Shaping a nanobody to a LytR/AlgR family response regulator

How does one small protein hold a surface that mixes oily side chains, charges and exposed backbone? It must cover the oily parts without leaving buried polar groups unpartnered. Our target, from Runella, is a LytR/AlgR family response regulator transcription factor, possibly just one domain of it, and our binder is a nanobody. Every structure and every verdict on binding here is a computer prediction, not a measurement.

Target sequence: MNRFVSVFITEILYIRSDVNYCYVYLRDGRKFLIAKTLKEYNDQLDAFLFARIHKSYLVNLSAIESCNYAGYEIRLYNGICLPIARRKRKVFFQQYTQAFALLPRLAS

Starting nanobody: QVQLVESGGGLVQVGGSLRLSCVVSGSVSRLIYVGWYRQAPGKRREMVADIMLGRYIYYAGSVKGRFTISRDNAKKTSYLQMNNVKPEDTGVYYCRLLLGTSYWGQGTQVTVSS

Predicted complex (target, then binder):
């Protein structure tokens, strides 16, 4: 548990990078500014729910309502739209379409 | 291929209890992610609770302490136990399975009356 901010992984909706800080957006609408890089979060959050869709965004895969492949964006179930980086589009769509189907090793 | 069927909805009195079931059929060996969502008339579908890997559980603030999500991999079934229901719990309840993509059921109506 983070001593400064008590946030469970299941509460996180997405994380946005802002230079040397990250905004952590929660499913209940709260947000926190934390002095961590997006890389540090990506390294700490096991790859079972989160995908790096953009240099500035790490997203909870279960929160995705739809993907606009042609428009390089995703829509979350709370109505927010986040961009998919051109470099990451193919890897993200592969990860999203294979999400949880490839987790038998983690679930056993 | 994969189908989800919700059941157990109906009319329930304020303060009462109801247990919803989501039965998954098709080419699914286990329920890794299951989410329960609800939609009231004229509102967006909202997440109520979800469970992943049998241990990562989240409840929306409006239902925390009153609802319990669970799953039974042997029966390919998820349950949503609704206790101490309130009028704002009225709506159509959907289950959602993540298995490479989202699968949704057709929904079950819950109506809370005073």
């Amino acid at each position: 548990m983070n001593r400064f901010v008590s946030v469970f992984i299941t509460e996180i909706l997405y994380i946005r990078s802002d230079v040397n800080y990250c905004y952590v957006y929660l499913r209940d609408g709260r947000k926190f500014l934390i002095a961590k890089t997006l890389k540090e979060y990506n390294d700490q959050l096991d790859a079972f729910l989160f995908a790096r869709i953009h240099k500035s965004y790490l997203v909870n895969l279960s929160a995705i309502e739809s993907c606009n492949y042609a428009g390089y964006e995703i829509r979350l179930y709370n109505g927010i739209c986040l961009p998919i980086a051109r470099r990451k589009r193919k890897v993200f769509f592969q990860q999203y379409t294979q999400a949880f189907a490839l987790l038998p090793r983690l679930a056993s | 291929q994969v189908q989800l069927v919700e059941s157990g909805g109906g009319l329930v009195q304020v303060g009462g209890s109801l247990r919803l079931s989501c039965v998954v059929s098709g080419s699914v060996s286990r329920l890794i992610y299951v989410g329960w969502y609800r939609q009231a008339p004229g509102k967006r579908r909202e997440m109520v609770a979800d469970i992943m890997l049998g241990r990562y559980i989240y409840y929306a603030g409006s239902v925390k302490g009153r609802f319990t999500i669970s799953r039974d991999n042997a029966k390919k079934t998820s349950y949503l136990q609704m206790n101490n229901v309130k009028p704002e719990d009225t709506g159509v309840y959907y289950c959602r399975l993540l298995l490479g993509t989202s699968y949704w059921g057709q929904g079950t109506q819950v109506t809370v009356s005073s």

Numbering runs sequentially along each chain, not by an antibody scheme, and residues are the binder's unless assigned to the target. Each mutant is made from, and compared with, the best design so far, called the template.

1. Problem: In CDR3, Leu99 rests on target Ala101. What does phenylalanine in its place do? Solution: The mutant scores level with the template, which stays. The ring lies on target Pro104 instead, apparently an even trade.

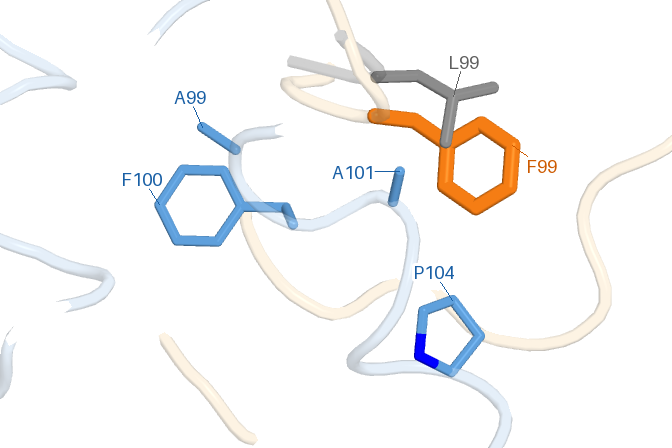
Phenylalanine in place of Leu99 near target Ala101 and Pro104, with the old side chain gray, the new one orange and target residues blue. Dashes in these pictures mark polar contacts in a single prediction; the text goes by what most predictions agree on, which may be fewer bonds.

2. Problem: Tyr33 in CDR1 lies against target Ser62 and Phe100. How does phenylalanine fare in its place? Solution: It is predicted to improve binding and enters the template. The ring keeps both partners and adds target Leu103, while Asp50 gains a hydrogen bond to target Ser62. This oily spot probably has little use for a hydroxyl.

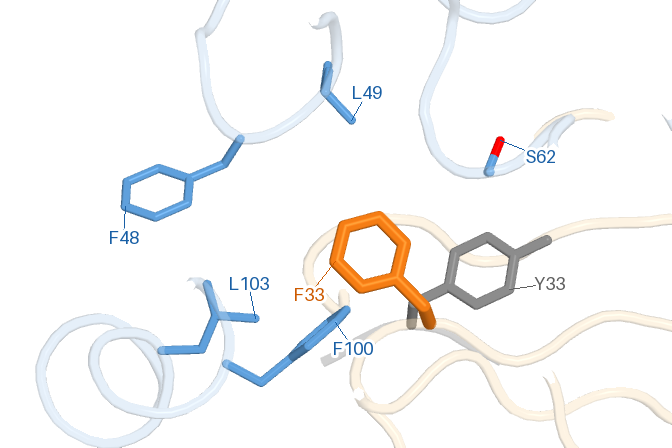
Phenylalanine in place of Tyr33, with target Ser62, Phe100 and Leu103.

3. Problem: Arg96 in CDR3 hydrogen-bonds to the backbone of target Ser62 and Ile64. What about lysine in its place? Solution: The prediction hardly moves, so arginine stays. Lysine makes the same bonds, suggesting that either positive donor serves here.

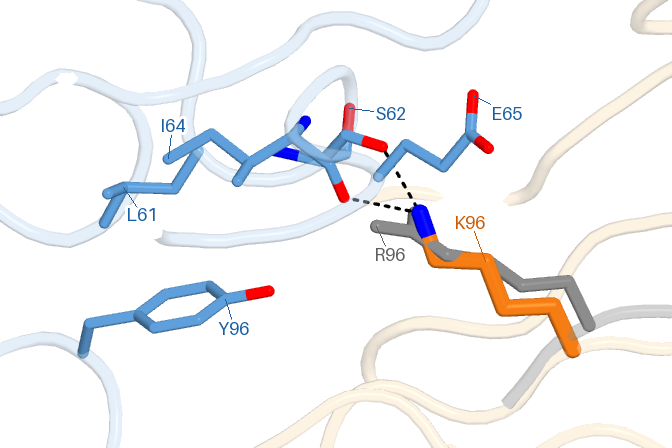
Lysine in place of Arg96, with target Ser62, Ile64 and Glu65.

4. Problem: Ile32 in CDR1 touches target Leu103. What follows from proline in its place? Solution: The mutant scores far above the template and replaces it. Pro32 meets target Phe100, the nanobody shifts, and Arg55 and Tyr56 form a salt bridge and a hydrogen bond, respectively, with target Asp46. Proline may stiffen the loop in a shape that seats the whole binder better.

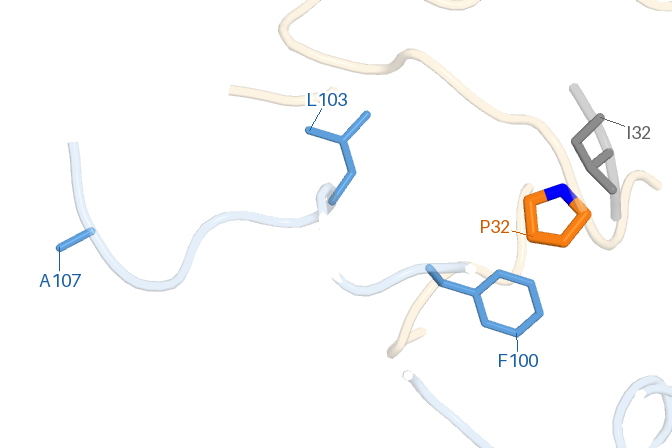
Proline in place of Ile32, with target Phe100 and Leu103.

5. Problem: Ser27 in CDR1 has no lasting contact with the target. Does valine in its place matter? Solution: It is predicted to impair binding and is dropped. Valine finds no partner either, while Phe33 slips off target Leu61 and Tyr56 stops packing against target Asp46. The local contacts do not explain why.

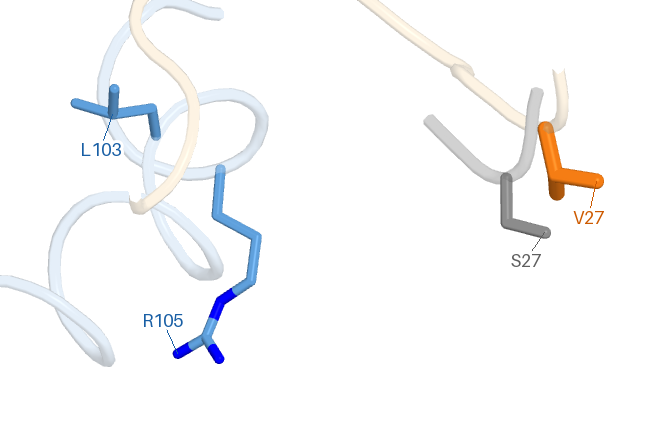
Valine in place of Ser27, with target Leu103 and Arg105.

6. Problem: Met52 in CDR2 sits against target Thr10, Leu49 and Ser62. What does tryptophan in its place bring? Solution: The score is about unchanged, and methionine stays. The indole hydrogen-bonds to the backbone of target Phe48 and spreads across target Leu49, Leu61, Ser62, Tyr96 and Phe100. Losses nearby, including the bond from Asp50 to target Ser62, may cancel the gain.

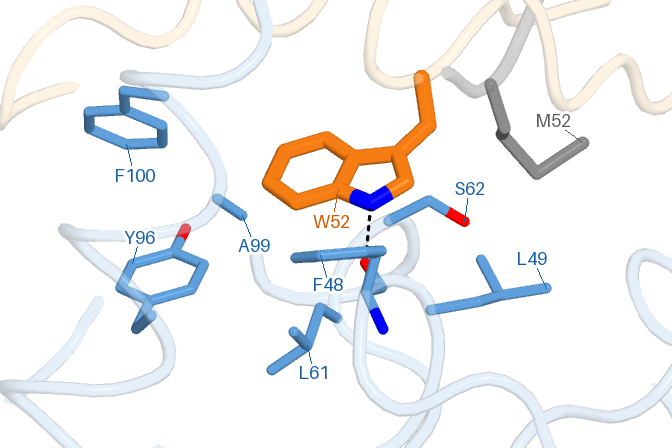
Tryptophan in place of Met52, with target Phe48, Leu49, Leu61, Ser62, Tyr96 and Phe100.

7. Problem: Ser27 and Ser29 in CDR1 and Tyr103 in CDR3 all lack steady target contacts. What happens with alanine, asparagine and glutamate in their respective places? Solution: This mutant falls far below the template and is discarded. Ala27 reaches target Pro104, but the binder moves and Arg55 loses its salt bridge to target Asp46. No single mutation can be blamed.

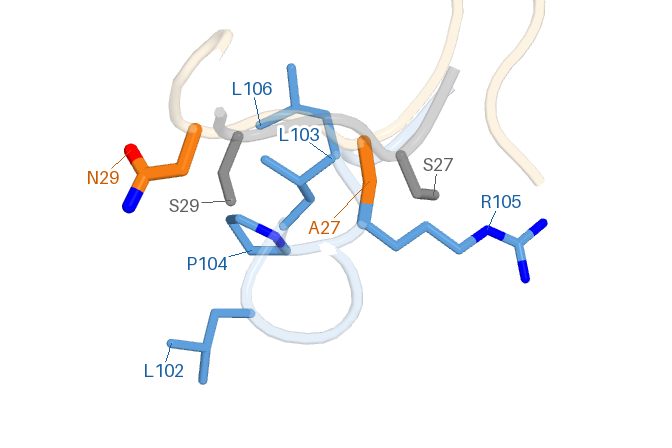
Alanine in place of Ser27 and asparagine in place of Ser29, with target Leu103, Pro104 and Arg105.

8. Problem: Met52 contacts target Thr10, Leu49 and Ser62; in CDR3, Leu98 touches target Ser62 and Gly100 grazes target Tyr96. What if tryptophan, lysine and proline take their respective places? Solution: Predicted binding improves, and all three are carried forward. In a shifted pose, Trp52 again bonds to the backbone of target Phe48, Lys98 bonds to that of target Leu61, Ser62 and Ile64, and Pro100 lies on target Tyr96 and Phe100. Tryptophan alone was neutral, so the gain probably needs one or both CDR3 mutations.

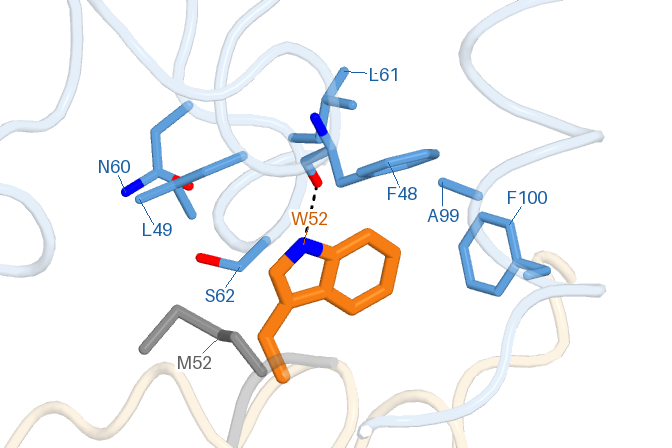
Tryptophan in place of Met52, with target Phe48, Leu49, Leu61, Ala99 and Phe100.

9. Problem: Lys98 bonds to the backbone of target Leu61, Ser62 and Ile64 and leans on target Phe100. How does proline do in its place? Solution: It scores far below the template, so lysine remains. Pro98 keeps target Phe100 and makes a backbone hydrogen bond with target Tyr96, but its side chain has no donor to replace lysine's amine, a likely cause.

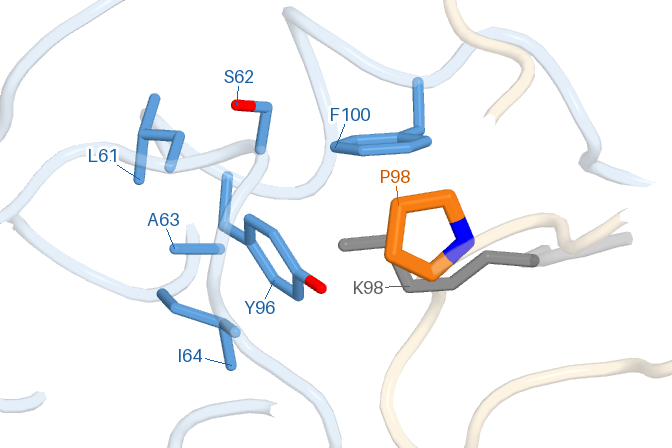
Proline in place of Lys98, with target Leu61, Ser62, Ile64, Tyr96 and Phe100.

10. Problem: Arg30 in CDR1 bonds to the backbone of target Ala101 and touches target Leu103, Pro32 meets target Phe100, and Tyr58 in CDR2 covers target Thr10, Glu11 and Arg27. What of tryptophan in place of both Arg30 and Pro32, with asparagine in place of Tyr58? Solution: Predicted binding is greatly impaired, and the template stands. No reliable arrangement of the complex emerges, so the cause cannot be traced.

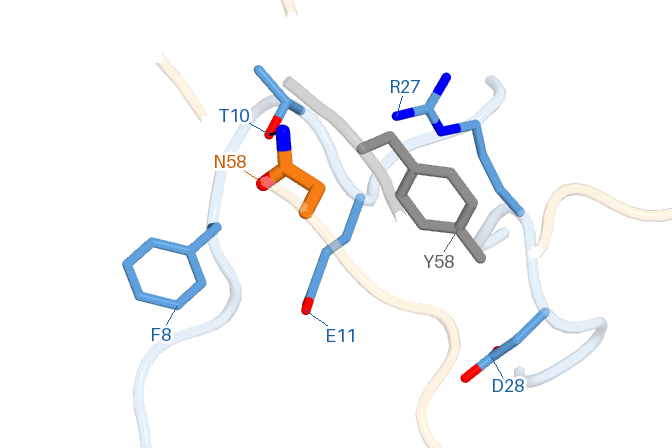
Asparagine in place of Tyr58, with target Thr10, Glu11 and Arg27.

11. Problem: In CDR2, Asp50 forms a salt bridge with target Arg27, Gly54 has no steady partner, and Tyr56 hydrogen-bonds to target Asp46 while touching target Thr10 and Leu49. What do leucine, arginine and phenylalanine do in their respective places? Solution: The mutant scores far lower and is set aside. Its placement is too uncertain to read, though removing the carboxylate and hydroxyl that served charged target residues is plausibly costly.

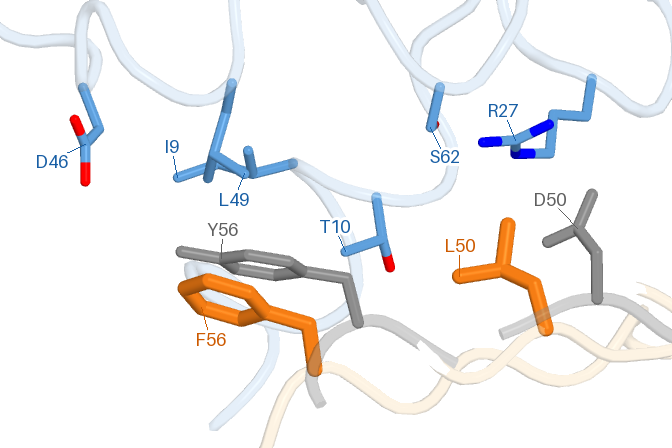
Leucine in place of Asp50 and phenylalanine in place of Tyr56, with target Thr10, Arg27, Asp46 and Leu49.

12. Problem: Arg96 now only brushes target Ile64, Glu65 and Tyr77, and Leu99 grazes target Phe100. What comes of lysine in place of Arg96 and valine in place of Leu99? Solution: The pair scores above the template and is adopted. Lys96 forms a salt bridge with target Glu65, Val99 stays marginal, and Ser29 pairs backbones with target Leu106. The bridge may help, but lysine alone was neutral on an earlier template, and neither mutation is isolated here.

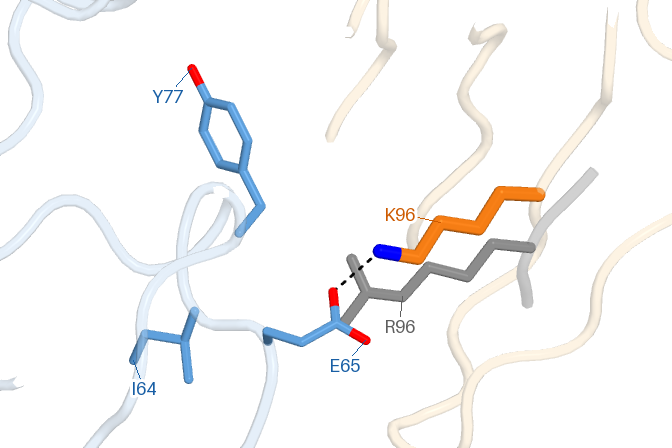
Lysine in place of Arg96, with target Ile64, Glu65 and Tyr77.

13. Problem: Lys98 now bonds to the backbone of target Glu65 and lies against that residue and target Phe100. What about leucine in its place? Solution: Predicted binding weakens, so lysine is kept. Leucine retains only target Phe100, and Ser102 loses its hydrogen bond to target Glu65. The position seems to need a polar tip as well as a carbon chain.

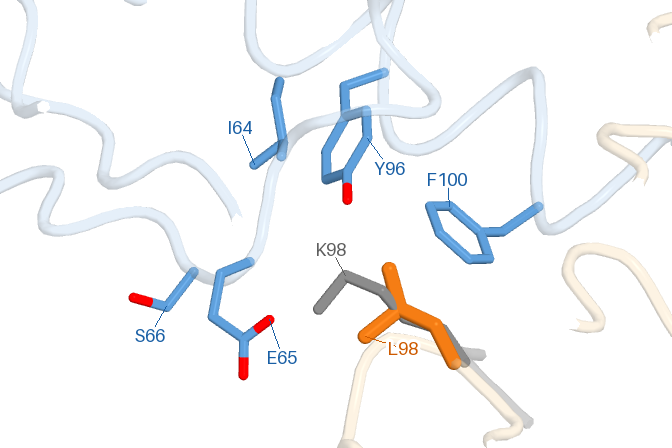
Leucine in place of Lys98, with target Glu65 and Phe100.

14. Problem: Val28 in CDR1 makes only glancing contact with target Leu106. What is the effect of alanine in its place? Solution: The score drops far below that of the template, which is retained. Alanine has no steady contact, Ser29 loses its backbone bond to target Leu106, and Arg30 leaves target Ala101. Valine may brace the loop for its neighbours.

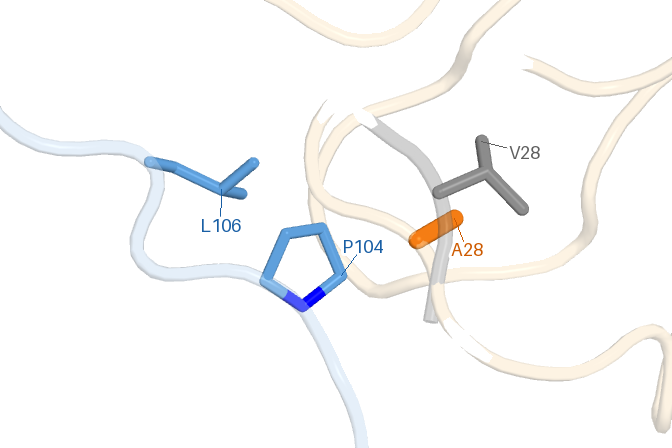
Alanine in place of Val28, with target Pro104 and Leu106.

15. Problem: Lys98 touches target Glu65 and Phe100, bonding to the backbone of the former. How does phenylalanine perform in its place? Solution: It is predicted to impair binding severely and is rejected. The ring contacts target Glu65, Tyr96 and Phe100, but the backbone bond disappears, and Lys96 and Ser102 lose their polar links to target Glu65. Extra packing apparently cannot replace this network.

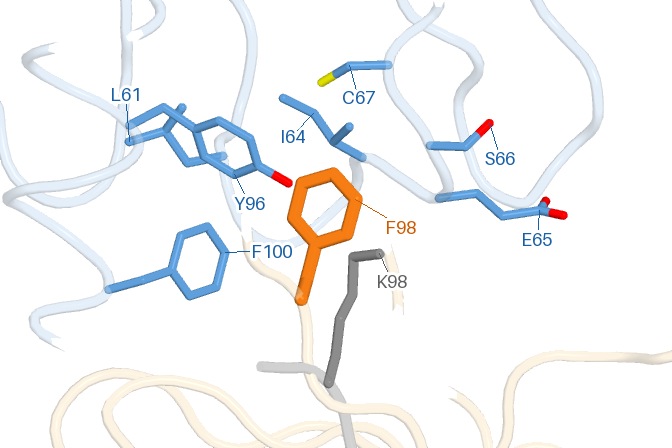
Phenylalanine in place of Lys98, with target Glu65, Tyr96 and Phe100.

16. Problem: In CDR2, Leu53 rests on target Phe48 and Ala99, and Tyr58 on target Thr10, Glu11 and Arg27. What happens with valine in place of Leu53 and isoleucine in place of Tyr58? Solution: The template stays, as this mutant scores far below it. Val53 loses target Ala99, Ile58 loses target Glu11, and the binder shifts, parting Ser29 from target Leu106. Either shorter side chain could be responsible.

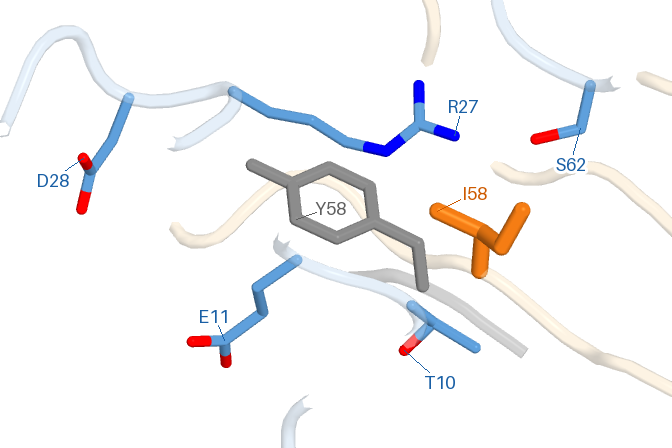
Isoleucine in place of Tyr58, with target Thr10, Glu11 and Arg27.

17. Problem: Leu31 in CDR1 nestles against target Leu106. What does lysine do in its place? Solution: A large loss of binding is predicted, and leucine stays. Lys31 moves to target Pro104, gaining a backbone bond, while Pro32 leaves target Phe100 and Asp50 loses its salt bridge to target Arg27. Giving up the leucine pair may unseat the loop.

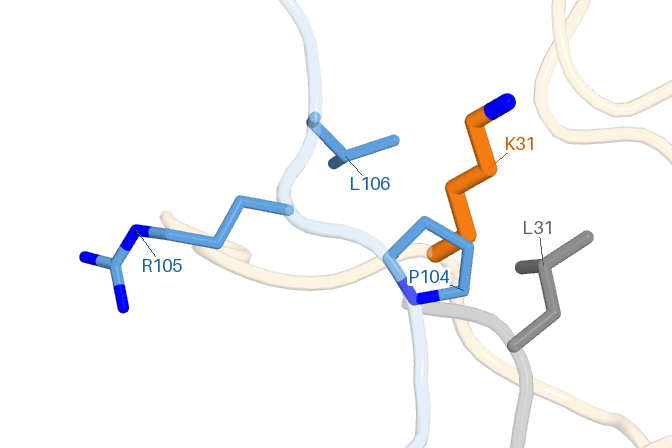
Lysine in place of Leu31, with target Pro104 and Leu106.

18. Problem: Trp52 bonds to the backbone of target Phe48 amid target Leu49, Leu61, Ser62, Ala99 and Phe100; Leu53 touches target Phe48 and Ala99; Lys98 holds target Glu65 and Phe100. What if phenylalanine, glycine and leucine take their respective places? Solution: The mutant scores far below the template and is not kept. The pose changes, Phe52 and Leu98 make no backbone bonds, and Gly53 scarcely reaches target Phe48. Leu98 alone cost less, so the CDR2 mutations probably add to the damage.

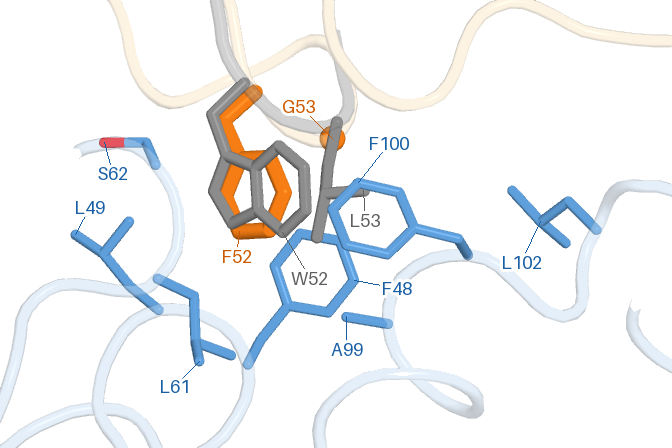
Phenylalanine in place of Trp52 and glycine in place of Leu53, with target Phe48, Leu49, Ala99 and Phe100.

The best design is mutant 12, carrying Pro32, Phe33, Trp52, Lys96, Lys98, Val99 and Pro100. It scores far above the start, with a confidently predicted interface.

Final nanobody: QVQLVESGGGLVQVGGSLRLSCVVSGSVSRLPFVGWYRQAPGKRREMVADIWLGRYIYYAGSVKGRFTISRDNAKKTSYLQMNNVKPEDTGVYYCKLKVPTSYWGQGTQVTVSS

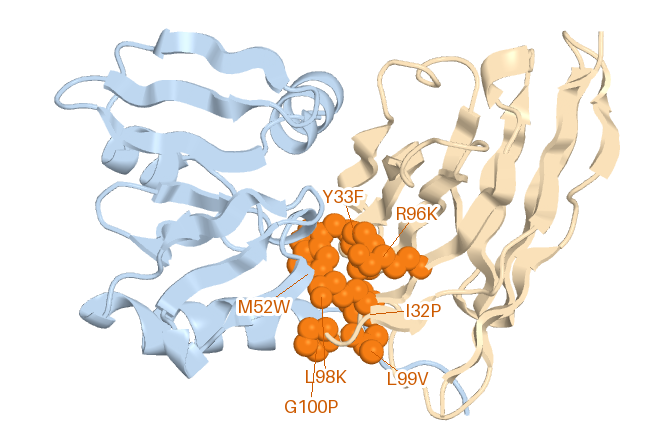
The final complex, with the target pale blue, the binder pale orange and side chains that differ from the start as orange spheres.

So what does this target want? The predictions favor nonpolar cover with well-placed polar partners. In CDR1, that means proline at 32 against target Phe100, phenylalanine over tyrosine at 33, leucine at 31 against target Leu106, and valine at 28 behind the loop's backbone pairing. In CDR2, the favored design has Trp52 and Leu53 over the patch around target Phe48 and Ala99, Asp50 opposite target Arg27, Tyr56 bonded to target Asp46, and Tyr58 across target Thr10 and Glu11, though the support comes mostly from combined mutations. In CDR3, lysines at 96 and 98 engage target Glu65, with Pro100 on target Phe100.

The predictions argue against a nonpolar residue at 98, lysine at 31, alanine at 28 and stripping bulk or polar groups from CDR2. They also urge caution with residues such as Ser27, which can matter without touching the target.